# Substitutions in a minibinder against a bacterial type I restriction enzyme R protein N-terminal domain-containing protein

Target sequence: MTGQADIAAYDNEGKLALVVEVKNKVGTDSEWAARMRRNILTHGLLPSVRFFLLALPDRFYLWKDKLLQHIEKPSYEINPAPFLKSYLEKVSVNPENLSNEGFQLLIISWLKLLQTRELPETLRQDSEWLVGSGLFDVIRNGRIISPAIL

Starting minibinder: VIILSPADWEGLNPSDIKVAAQWLLFDNDDVPPGRDPGALSGWRKLFNQIKKYVKKNPKISPSDKALLLAILEDWFEVLEEEAAKAAKKKAAD

Predicted structure:
């Protein structure tokens, strides 16, 4: 059986390392996110991966090395605004005002930029979730596919 | 390799434009023949046509339009940078 994800990243050895699911919902918390991840992985027939990112306009939730069958709290809860800032300031767009398709495209574009451009030094030093976790290296050195058939 | 021809661009809906933008962002192993400067002029024409259709399409919200146009410009900058790197590497060989 094969699943489908909004976005996937394969590492430099061709192994699936990241699944990203994008939802256009705001005002969530970690308990909601844990249940949502379990539902997405279970009903979406998605494989277990090292990194699972749930991307929302006002919050990112990242799981690293978490079990598939359990309701697991996120490893990290992140305010995405500083990381998306270069896009958002340039065009004066609030991500909450984008359509579902627009927001998904924003996330895809941001991930692609991580492959080609440097993070600002302040973000690099302060981003355990992205740099310290190893996620940045997976994204930067890998291949991003959207939509992904897993 | 080519998702859209010039004849296919008239009447595009927002979903078709998103697919084209995603293809340009993610299916770059199959960018038109080579990443040489000649291929860039073809890509610029395509980008300009997509931008024109995005601007004219009343079904795309102002926020989505602003984002789509910025993404297309940023992605073309990436293509230019990659072409410049390839040209610099070729000259050094």
């Amino acid at each position: 059986m094969t699943g489908q994800a909004d976005i996937a990243a394969y590492d430099n050895e061709g192994k699936l390392a990241l699944v990203v699911e994008v939802k256009n919902k705001v005002g969530t918390d970690s308990e909601w996110a844990a249940r949502m991840r379990r539902n997405i992985l279970t009903h979406g027939l998605l494989p277990s991966v090292r990194f699972f990112l749930l991307a929302l306009p006002d919050r990112f939730y990242l799981w690293k090395d978490k079990l598939l069958q359990h309701i697991e709290k996120p490893s990290y809860e992140i305010n995405p605004a500083p990381f998306l800032k270069s896009y958002l300031e340039k065009v004066s767009v609030n991500p909450e005002n984008l359509s579902n398709e627009g927001f998904q495209l924003l996330i895809i574009s941001w991930l692609k930029l991580l492959q080609t451009r440097e993070l600002p030094e302040t973000l690099r030093q302060d981003s355990e979730w992205l740099v310290g976790s190893g996620l940045f290296d997976v994204i930067r050195n890998g291949r991003i596919i959207s939509p992904a058939i897993l | 390799v080519i998702i859209l021809s010039p004849a296919d661009w008239e009447g595009l809906n927002p979903s078709d434009i998103k697919v084209a933008a995603q293809w340009l962002l993610f299916d770059n192993d199959d960018v038109p023949p080579g990443r040489d400067p000649g291929a860039l002029s073809g890509w610029r024409k395509l980008f300009n046509q997509i931008k024109k259709y995005v601007k004219k399409n009343p079904k795309i919200s102002p926020s989505d339009k602003a984002l789509l146009l910025a993404i297309l410009e940023d992605w073309f900058e990436v293509l230019e940078e990659e072409a410049a790197k390839a040209a610099k590497k070729k000259a050094a060989d």

Every structure and outcome here is a computed prediction, and none has been checked by experiment.

## Round 1: A21P/Q22H/I71V

True or false: the A21P/Q22H/I71V variant is predicted to outperform the template (the best design so far, here the starting one). False, the two tie. In binder helix 1, P21 gains contact with target E101 and L105, while H22 drifts from the target. In helix 3, the shorter V71 keeps target L105 but loses Y87 and S109. Gains and losses may cancel, and the template stays.

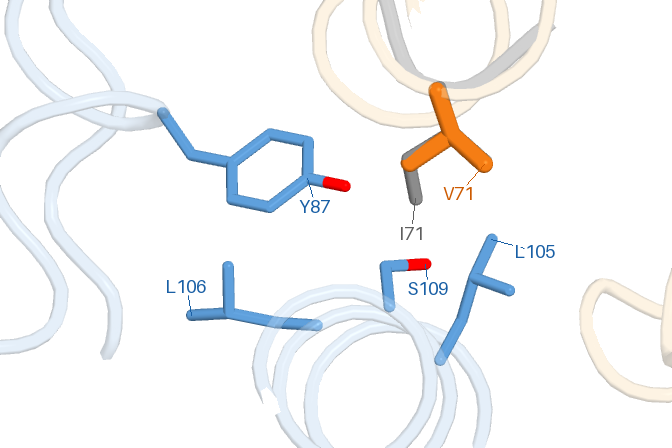
I71V beside target Y87, L105, L106 and S109; close-ups show old side chains in gray, new ones in orange and target residues in blue. Dashes in these pictures mark polar contacts in a single prediction; the text goes by what most predictions agree on, which may be fewer bonds.

## Round 2: S15G/A70V

Is the binder predicted to bind worse after S15G/A70V? No, it binds about the same. G15 in helix 1 only grazes target E101. In helix 3, A70 brushes target V91, whereas the larger valine rests against both K90 and V91. The added contact brings no evident gain in this pairing, so neither substitution is kept.

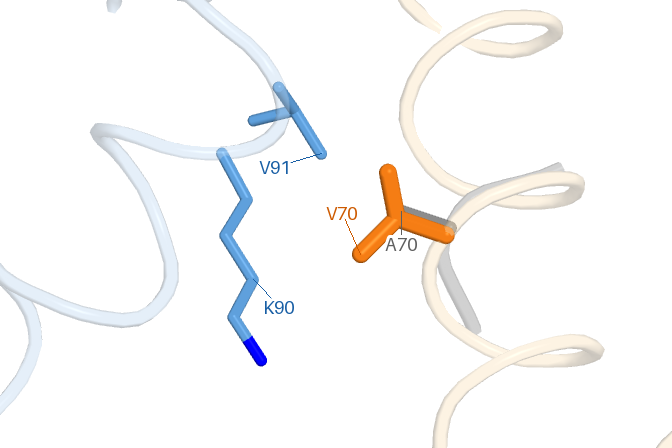
A70V with target K90 and V91.

## Round 3: S63A/A66E

True or false: S63A/A66E changes predicted binding very little. True. Binder position 63, in helix 3, trades target N97 for V93. A66 only skims the target's loop, while E66 lies against V91 and hydrogen-bonds to S92. Elsewhere, the backbone hydrogen bond between binder L25 and target K112 disappears, perhaps offsetting that gain. The template is unchanged.

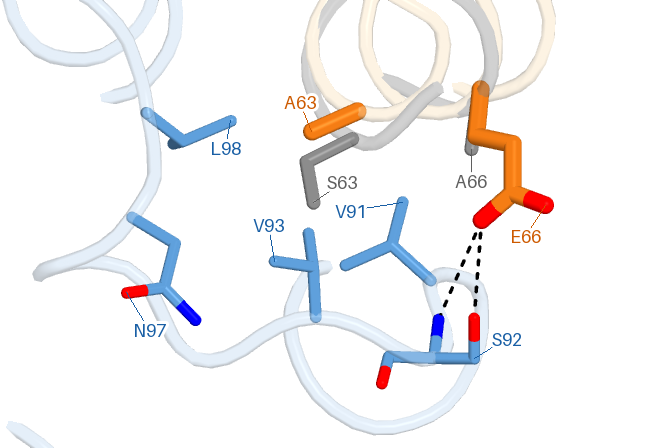
S63A and A66E near target V91, S92, V93, N97 and L98.

## Round 4: D64T/E77Y

True or false: the D64T/E77Y variant would beat the template in the model. False, it would underperform, and no reliable bound arrangement emerges. In the template, binder D64 hydrogen-bonds to both the side chain and backbone of target S99, and binder E77 forms a salt bridge with target R117. Removing both carboxylates probably loosens helix 3 at two separate points, though the blame cannot be divided. Both acids stay.

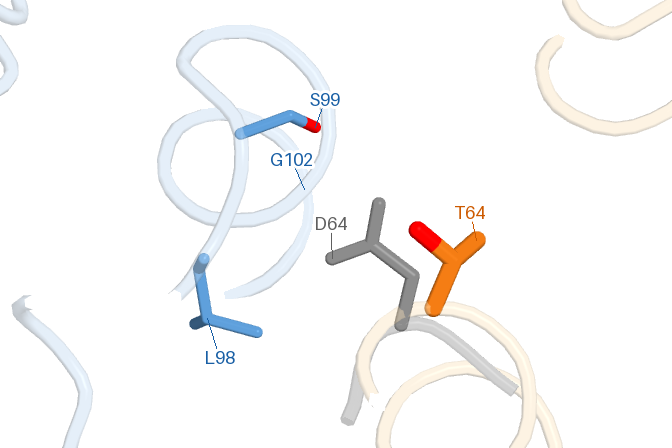
D64T with target L98, S99 and G102.

## Round 5: L25F/S63A

Does L25F/S63A weaken predicted binding? No, it stays about level. Binder L25 meets target K112 through a backbone hydrogen bond, which gives way to a packing contact between F25 and the same lysine. Binder A63 touches target N97 just as the serine does, suggesting that the hydroxyl is dispensable. Neither substitution is adopted.

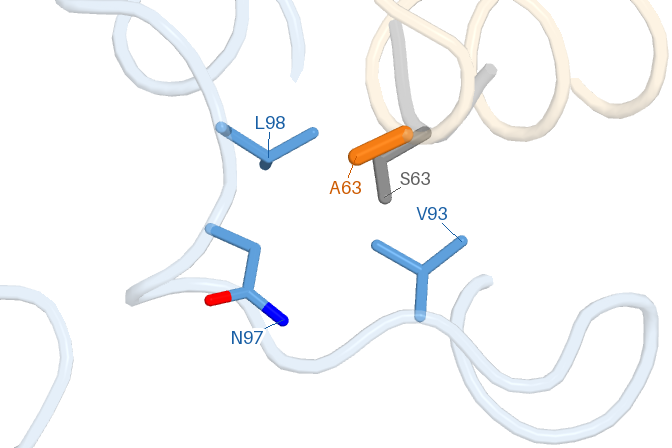
S63A near target V93, N97 and L98.

## Round 6: K18Y/D64F

True or false: K18Y/D64F makes little difference to predicted binding. False; binding deteriorates, and the model cannot place the binder with confidence. Binder K18 in helix 1 normally lies against target E101 and hydrogen-bonds to Q104, and tyrosine removes its positive charge near that glutamate. Binder F64 has no side-chain oxygen to offer target S99. As in round 4, replacing D64 accompanies a setback, which points to that aspartate without isolating it. The template stands.

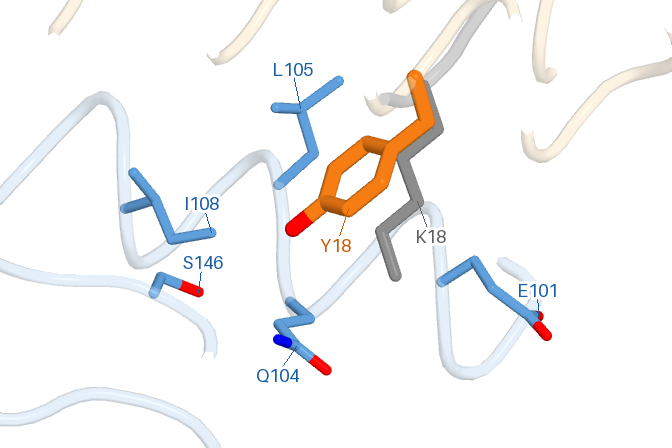
K18Y with target E101, Q104, L105, I108 and S146.

## Round 7: L25F/D29A/F47Y

True or false: the L25F/D29A/F47Y variant is expected to bind better than the template. False, they come out even. Binder F25 again leans on target K112 in place of the backbone hydrogen bond. Binder positions 29 and 47, in helices 1 and 2, make no lasting contact before or after. The interface changes little, and nothing is carried forward.

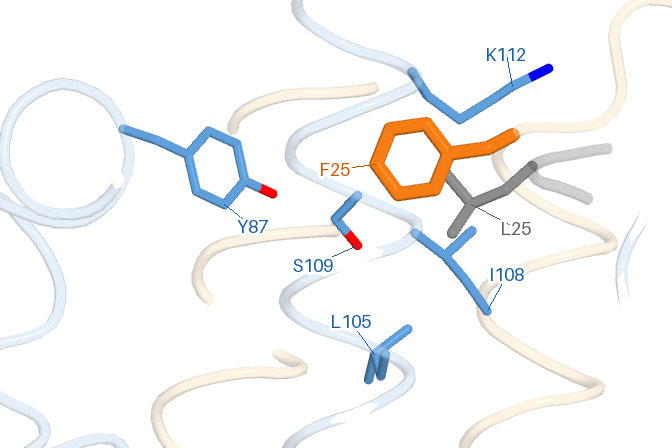
L25F near target Y87, L105, I108, S109 and K112.

## Round 8: Q22L/F26Q

Is modelled binding poorer with Q22L/F26Q? No, it is much the same. Binder Q22 only brushes the target, while L22 settles against target L105 and I108. One turn along helix 1, Q26 gives up the phenylalanine's contacts with target I108 and I144 but hydrogen-bonds to the backbone of S146. The two positions appear to swap polar and nonpolar roles evenly, and the template remains.

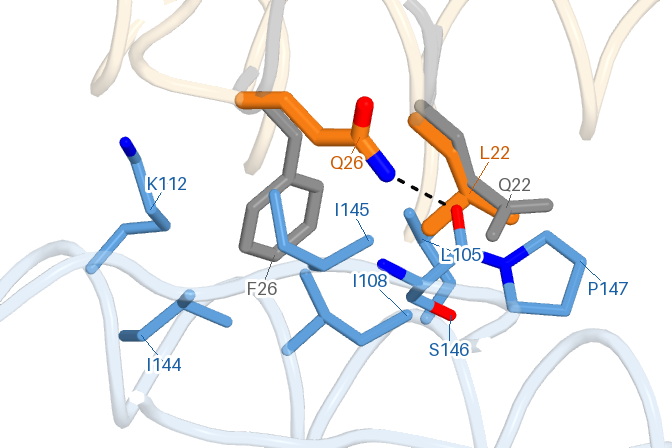
F26Q and Q22L with target L105, I108, K112, I144, S146 and neighbors.

## Round 9: A66E/D74I

True or false: A66E/D74I leaves predicted binding nearly unchanged. False; binding improves. Binder D74 touches target Y87 and forms a salt bridge with K90. Isoleucine sacrifices that bridge but nestles among S86, Y87, K90 and L113, whose ring and aliphatic carbons suit a nonpolar partner. Binder E66 hydrogen-bonds to the side chain and backbone of target S92, and binder W75 gains a hydrogen bond to target S109.

Since A66E is part of a tie in round 3, D74I is the likelier contributor, although it is never tried alone. Both enter the template.

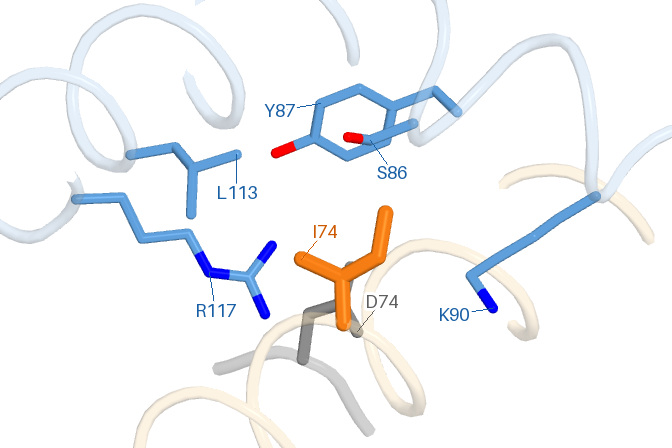
D74I among target S86, Y87, K90, L113 and R117.

## Round 10: D27F/W75H

True or false: the D27F/W75H variant is predicted to outdo the new template. True, it does. In helix 3, binder W75 hydrogen-bonds to target S109 and touches K112, L113 and T116. Histidine loses T116 but keeps the rest and adds a hydrogen bond to the S109 backbone, so a smaller polar ring may fit this helix face better. Binder D27 only grazes target K112 and F27 makes no persistent contact, leaving its share unclear. Both are carried forward.

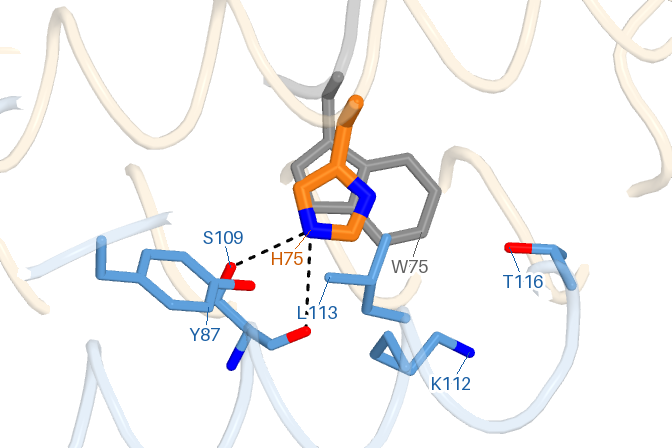
W75H with target Y87, S109, K112, L113 and T116.

## Round 11: N28Y/E73Y/H75N

Is the binder expected to bind worse after N28Y/E73Y/H75N? Yes, it binds worse. Binder N75 loses the histidine's hydrogen bonds to target S109 and its packing against K112 and L113. Asparagine is polar too, but may lack the reach and surface of a ring. Binder Y73 forfeits a salt bridge with target K90, and Y28 loses a faint touch on K112. Any of these could contribute, and all are dropped.

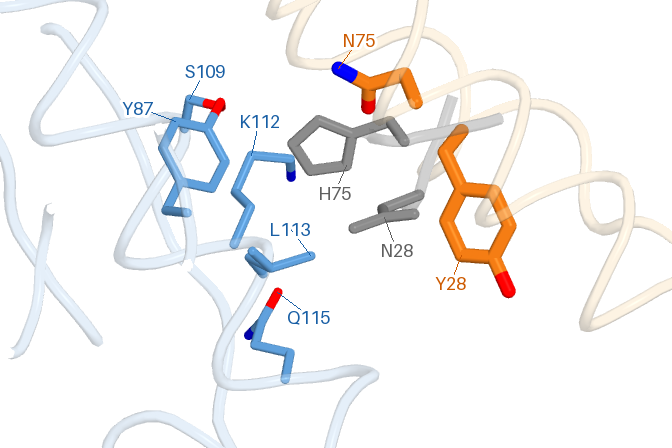
H75N and N28Y near target Y87, S109, K112, L113 and Q115.

## Round 12: I2N/A21I/A70V

True or false: I2N/A21I/A70V hardly alters computed binding. False; binding improves. Binder A21 only skims target L105 and I108, while I21 sits firmly against L105. Binder V70 extends the alanine's contact with target K90 to Y87 and V91. Position 2, in a binder loop, stays off the interface.

Larger nonpolar side chains plausibly fill gaps beneath both helices. A70V brings no gain in round 2, so its value may depend on I74 or its other new companions. All three join the template.

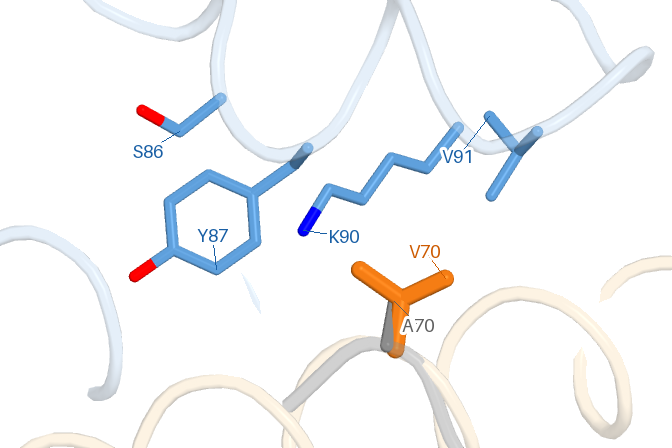
A70V with target S86, Y87, K90 and V91.

## Round 13: E77L/E82D

True or false: the E77L/E82D variant would surpass the template in predicted binding. False, it would fall short. Leucine cannot reproduce binder E77's salt bridge with target R117 and finds no other partner. The shorter binder D82 loses only a glancing contact with target T116. The missing charge pair is the more plausible cause, consistent with E77Y in round 4. Both glutamates stay.

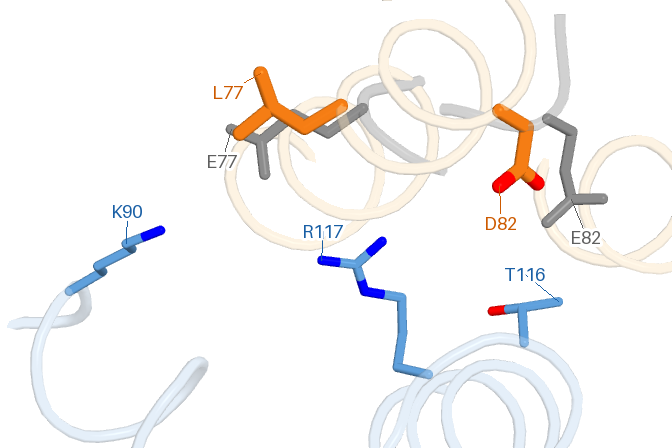
E77L and E82D near target K90, T116 and R117.

## Round 14: D29A/L68M

Does D29A/L68M make for weaker predicted binding? No, it binds better. Binder L68 in helix 3 hardly reaches target L105, whereas the longer, flexible methionine rests against it. Binder D29 by now has a salt bridge with target K112, which alanine removes, while one forms between binder E73 and target K90. Closer packing at L105 may outweigh the loss, but the contacts do not show whether A29 itself helps. Both pass into the template.

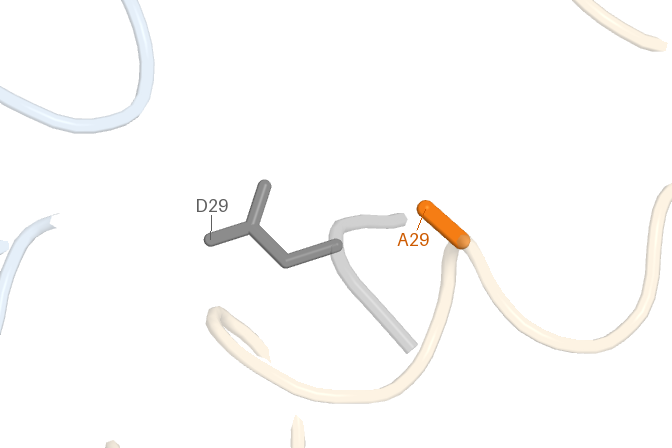
D29A with the old binder laid onto the new pose, where no target residue is close enough to be drawn.

## Round 15: L67I/K85A

True or false: L67I/K85A has little effect on modelled binding. True. Binder L67 in helix 3 lies against target L98, G102 and L106. Isoleucine, which branches nearer the backbone, misses G102 but retains both leucines, apparently enough here. Binder position 85 stays clear of the target either way. The template holds.

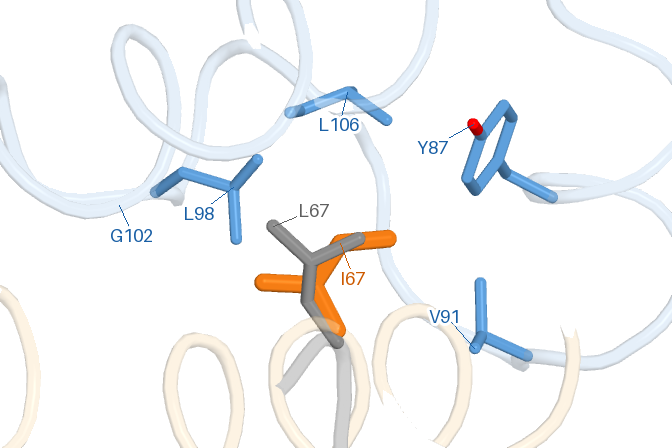
L67I with target Y87, V91, L98, G102 and L106.

## Round 16: Q22E/L67I

True or false: the Q22E/L67I variant is computed to outperform the template. False, the two are level. Binder Q22 now touches target I108 and hydrogen-bonds to the S146 backbone. Glutamate, lacking the amide's hydrogen donor, loses that bond and shifts to target L105. Binder I67 again misses target G102. Neither contact seems essential, and neither substitution is kept.

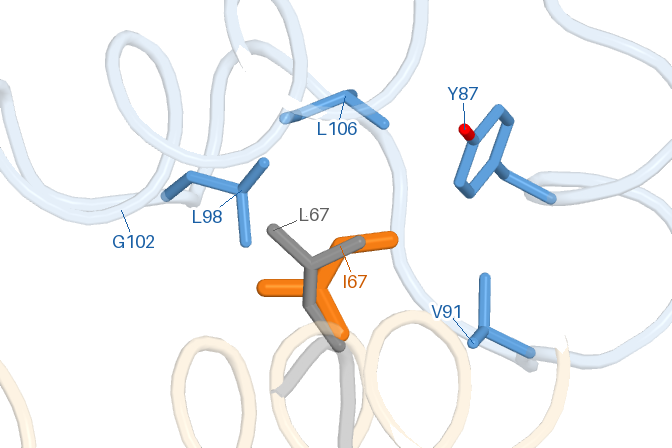
L67I amid target Y87, V91, L98, G102 and L106.

## Round 17: Q22F/V70Q/I74Y

Is predicted binding worse after Q22F/V70Q/I74Y? Yes, it is worse. Binder F22 trades its hydrogen bond and its contact with target I108 for packing along I144, I145 and S146. Binder Q70 hydrogen-bonds to the target's S92 backbone but leaves Y87 and K90, and binder Y74 loses target S86. Binder K18, S63 and E66 also shed contacts. A polar side chain and a bulky ring may unsettle the close fit around target Y87, though no single substitution can be blamed. The template stays.

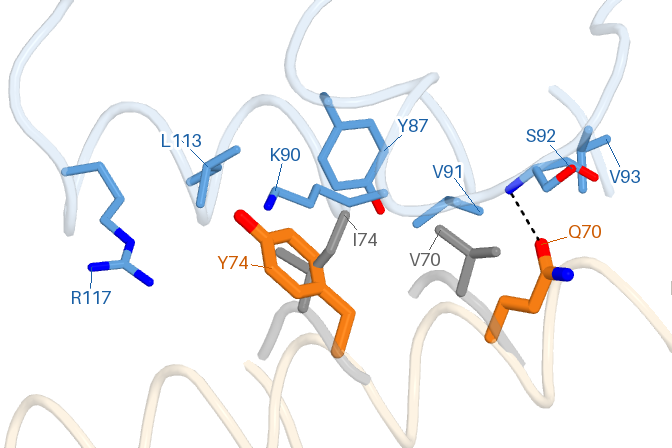
I74Y and V70Q with target Y87, K90, V91, S92, V93, L113 and R117.

## Round 18: K56E/S63A/L67I

True or false: K56E/S63A/L67I scarcely changes expected binding. True. The charge reversal at binder position 56, in helix 2, lies off the interface. Binder A63 preserves the serine's contact with target V93, and binder I67 keeps target L98 and L106 without G102. These appear to be tolerated changes, and none is adopted.

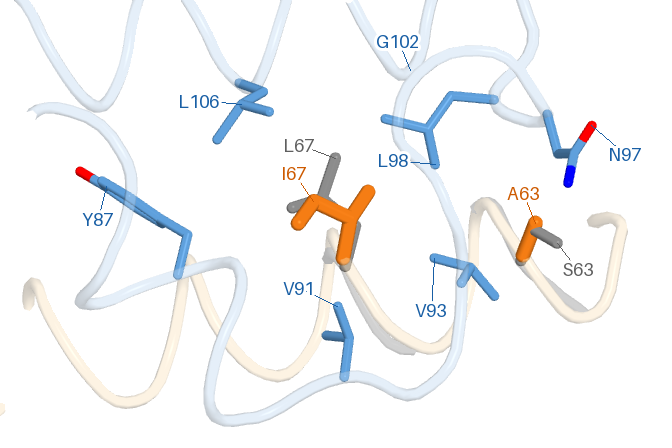
L67I and S63A near target Y87, V91, V93, N97, L98, G102 and L106.

## The overall best design

Which design comes out on top? The round 14 template, carrying I2N/A21I/D27F/D29A/A66E/L68M/A70V/D74I/W75H. It is predicted to bind far better than the starting design, with a confidently modelled interface.

Final sequence: VNILSPADWEGLNPSDIKVAIQWLLFFNADVPPGRDPGALSGWRKLFNQIKKYVKKNPKISPSDKELMLVILEIHFEVLEEEAAKAAKKKAAD

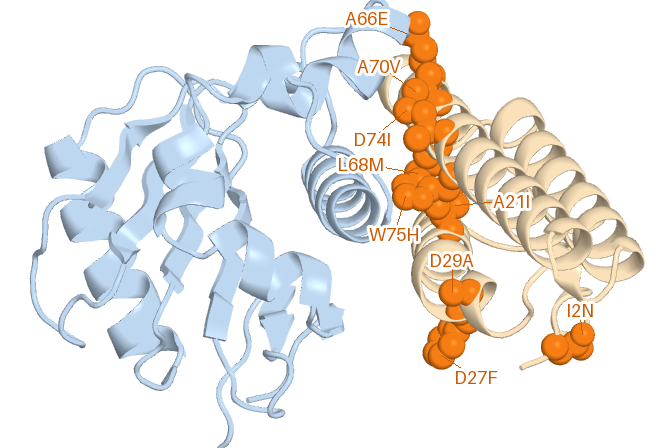
The whole final complex, with the target in pale blue, the binder in pale orange and side chains that differ from the start as orange spheres.

## What does this target want from a binder?

The predictions favor close nonpolar packing from binder helices 1 and 3 against the target's helices. Binder I21, M68 and I71 meet target L105, while V70, I71 and I74 gather around target Y87. Leucine or isoleucine serves at position 67, facing target L98 and L106. At position 75 they favor histidine, which combines hydrogen bonds to target S109 with packing against K112 and L113.

Around this core, the favored designs have acids: binder D64 for target S99, E66 for S92, E73 for K90, E77 for K90 and R117, and E81 for R117. They also retain binder K18 beside target E101 and Q104, and F26 against target I108 and I144, though glutamine at 26 is tolerated alongside L22. Binder positions 22, 25 and 63 allow some variety.

The predictions argue most consistently against removing the carboxylate at binder position 64 or 77. They also disfavor the combinations containing Y18, Y73, N75, Q70 or Y74. Because substitutions always arrive in groups, each single-position preference remains an inference.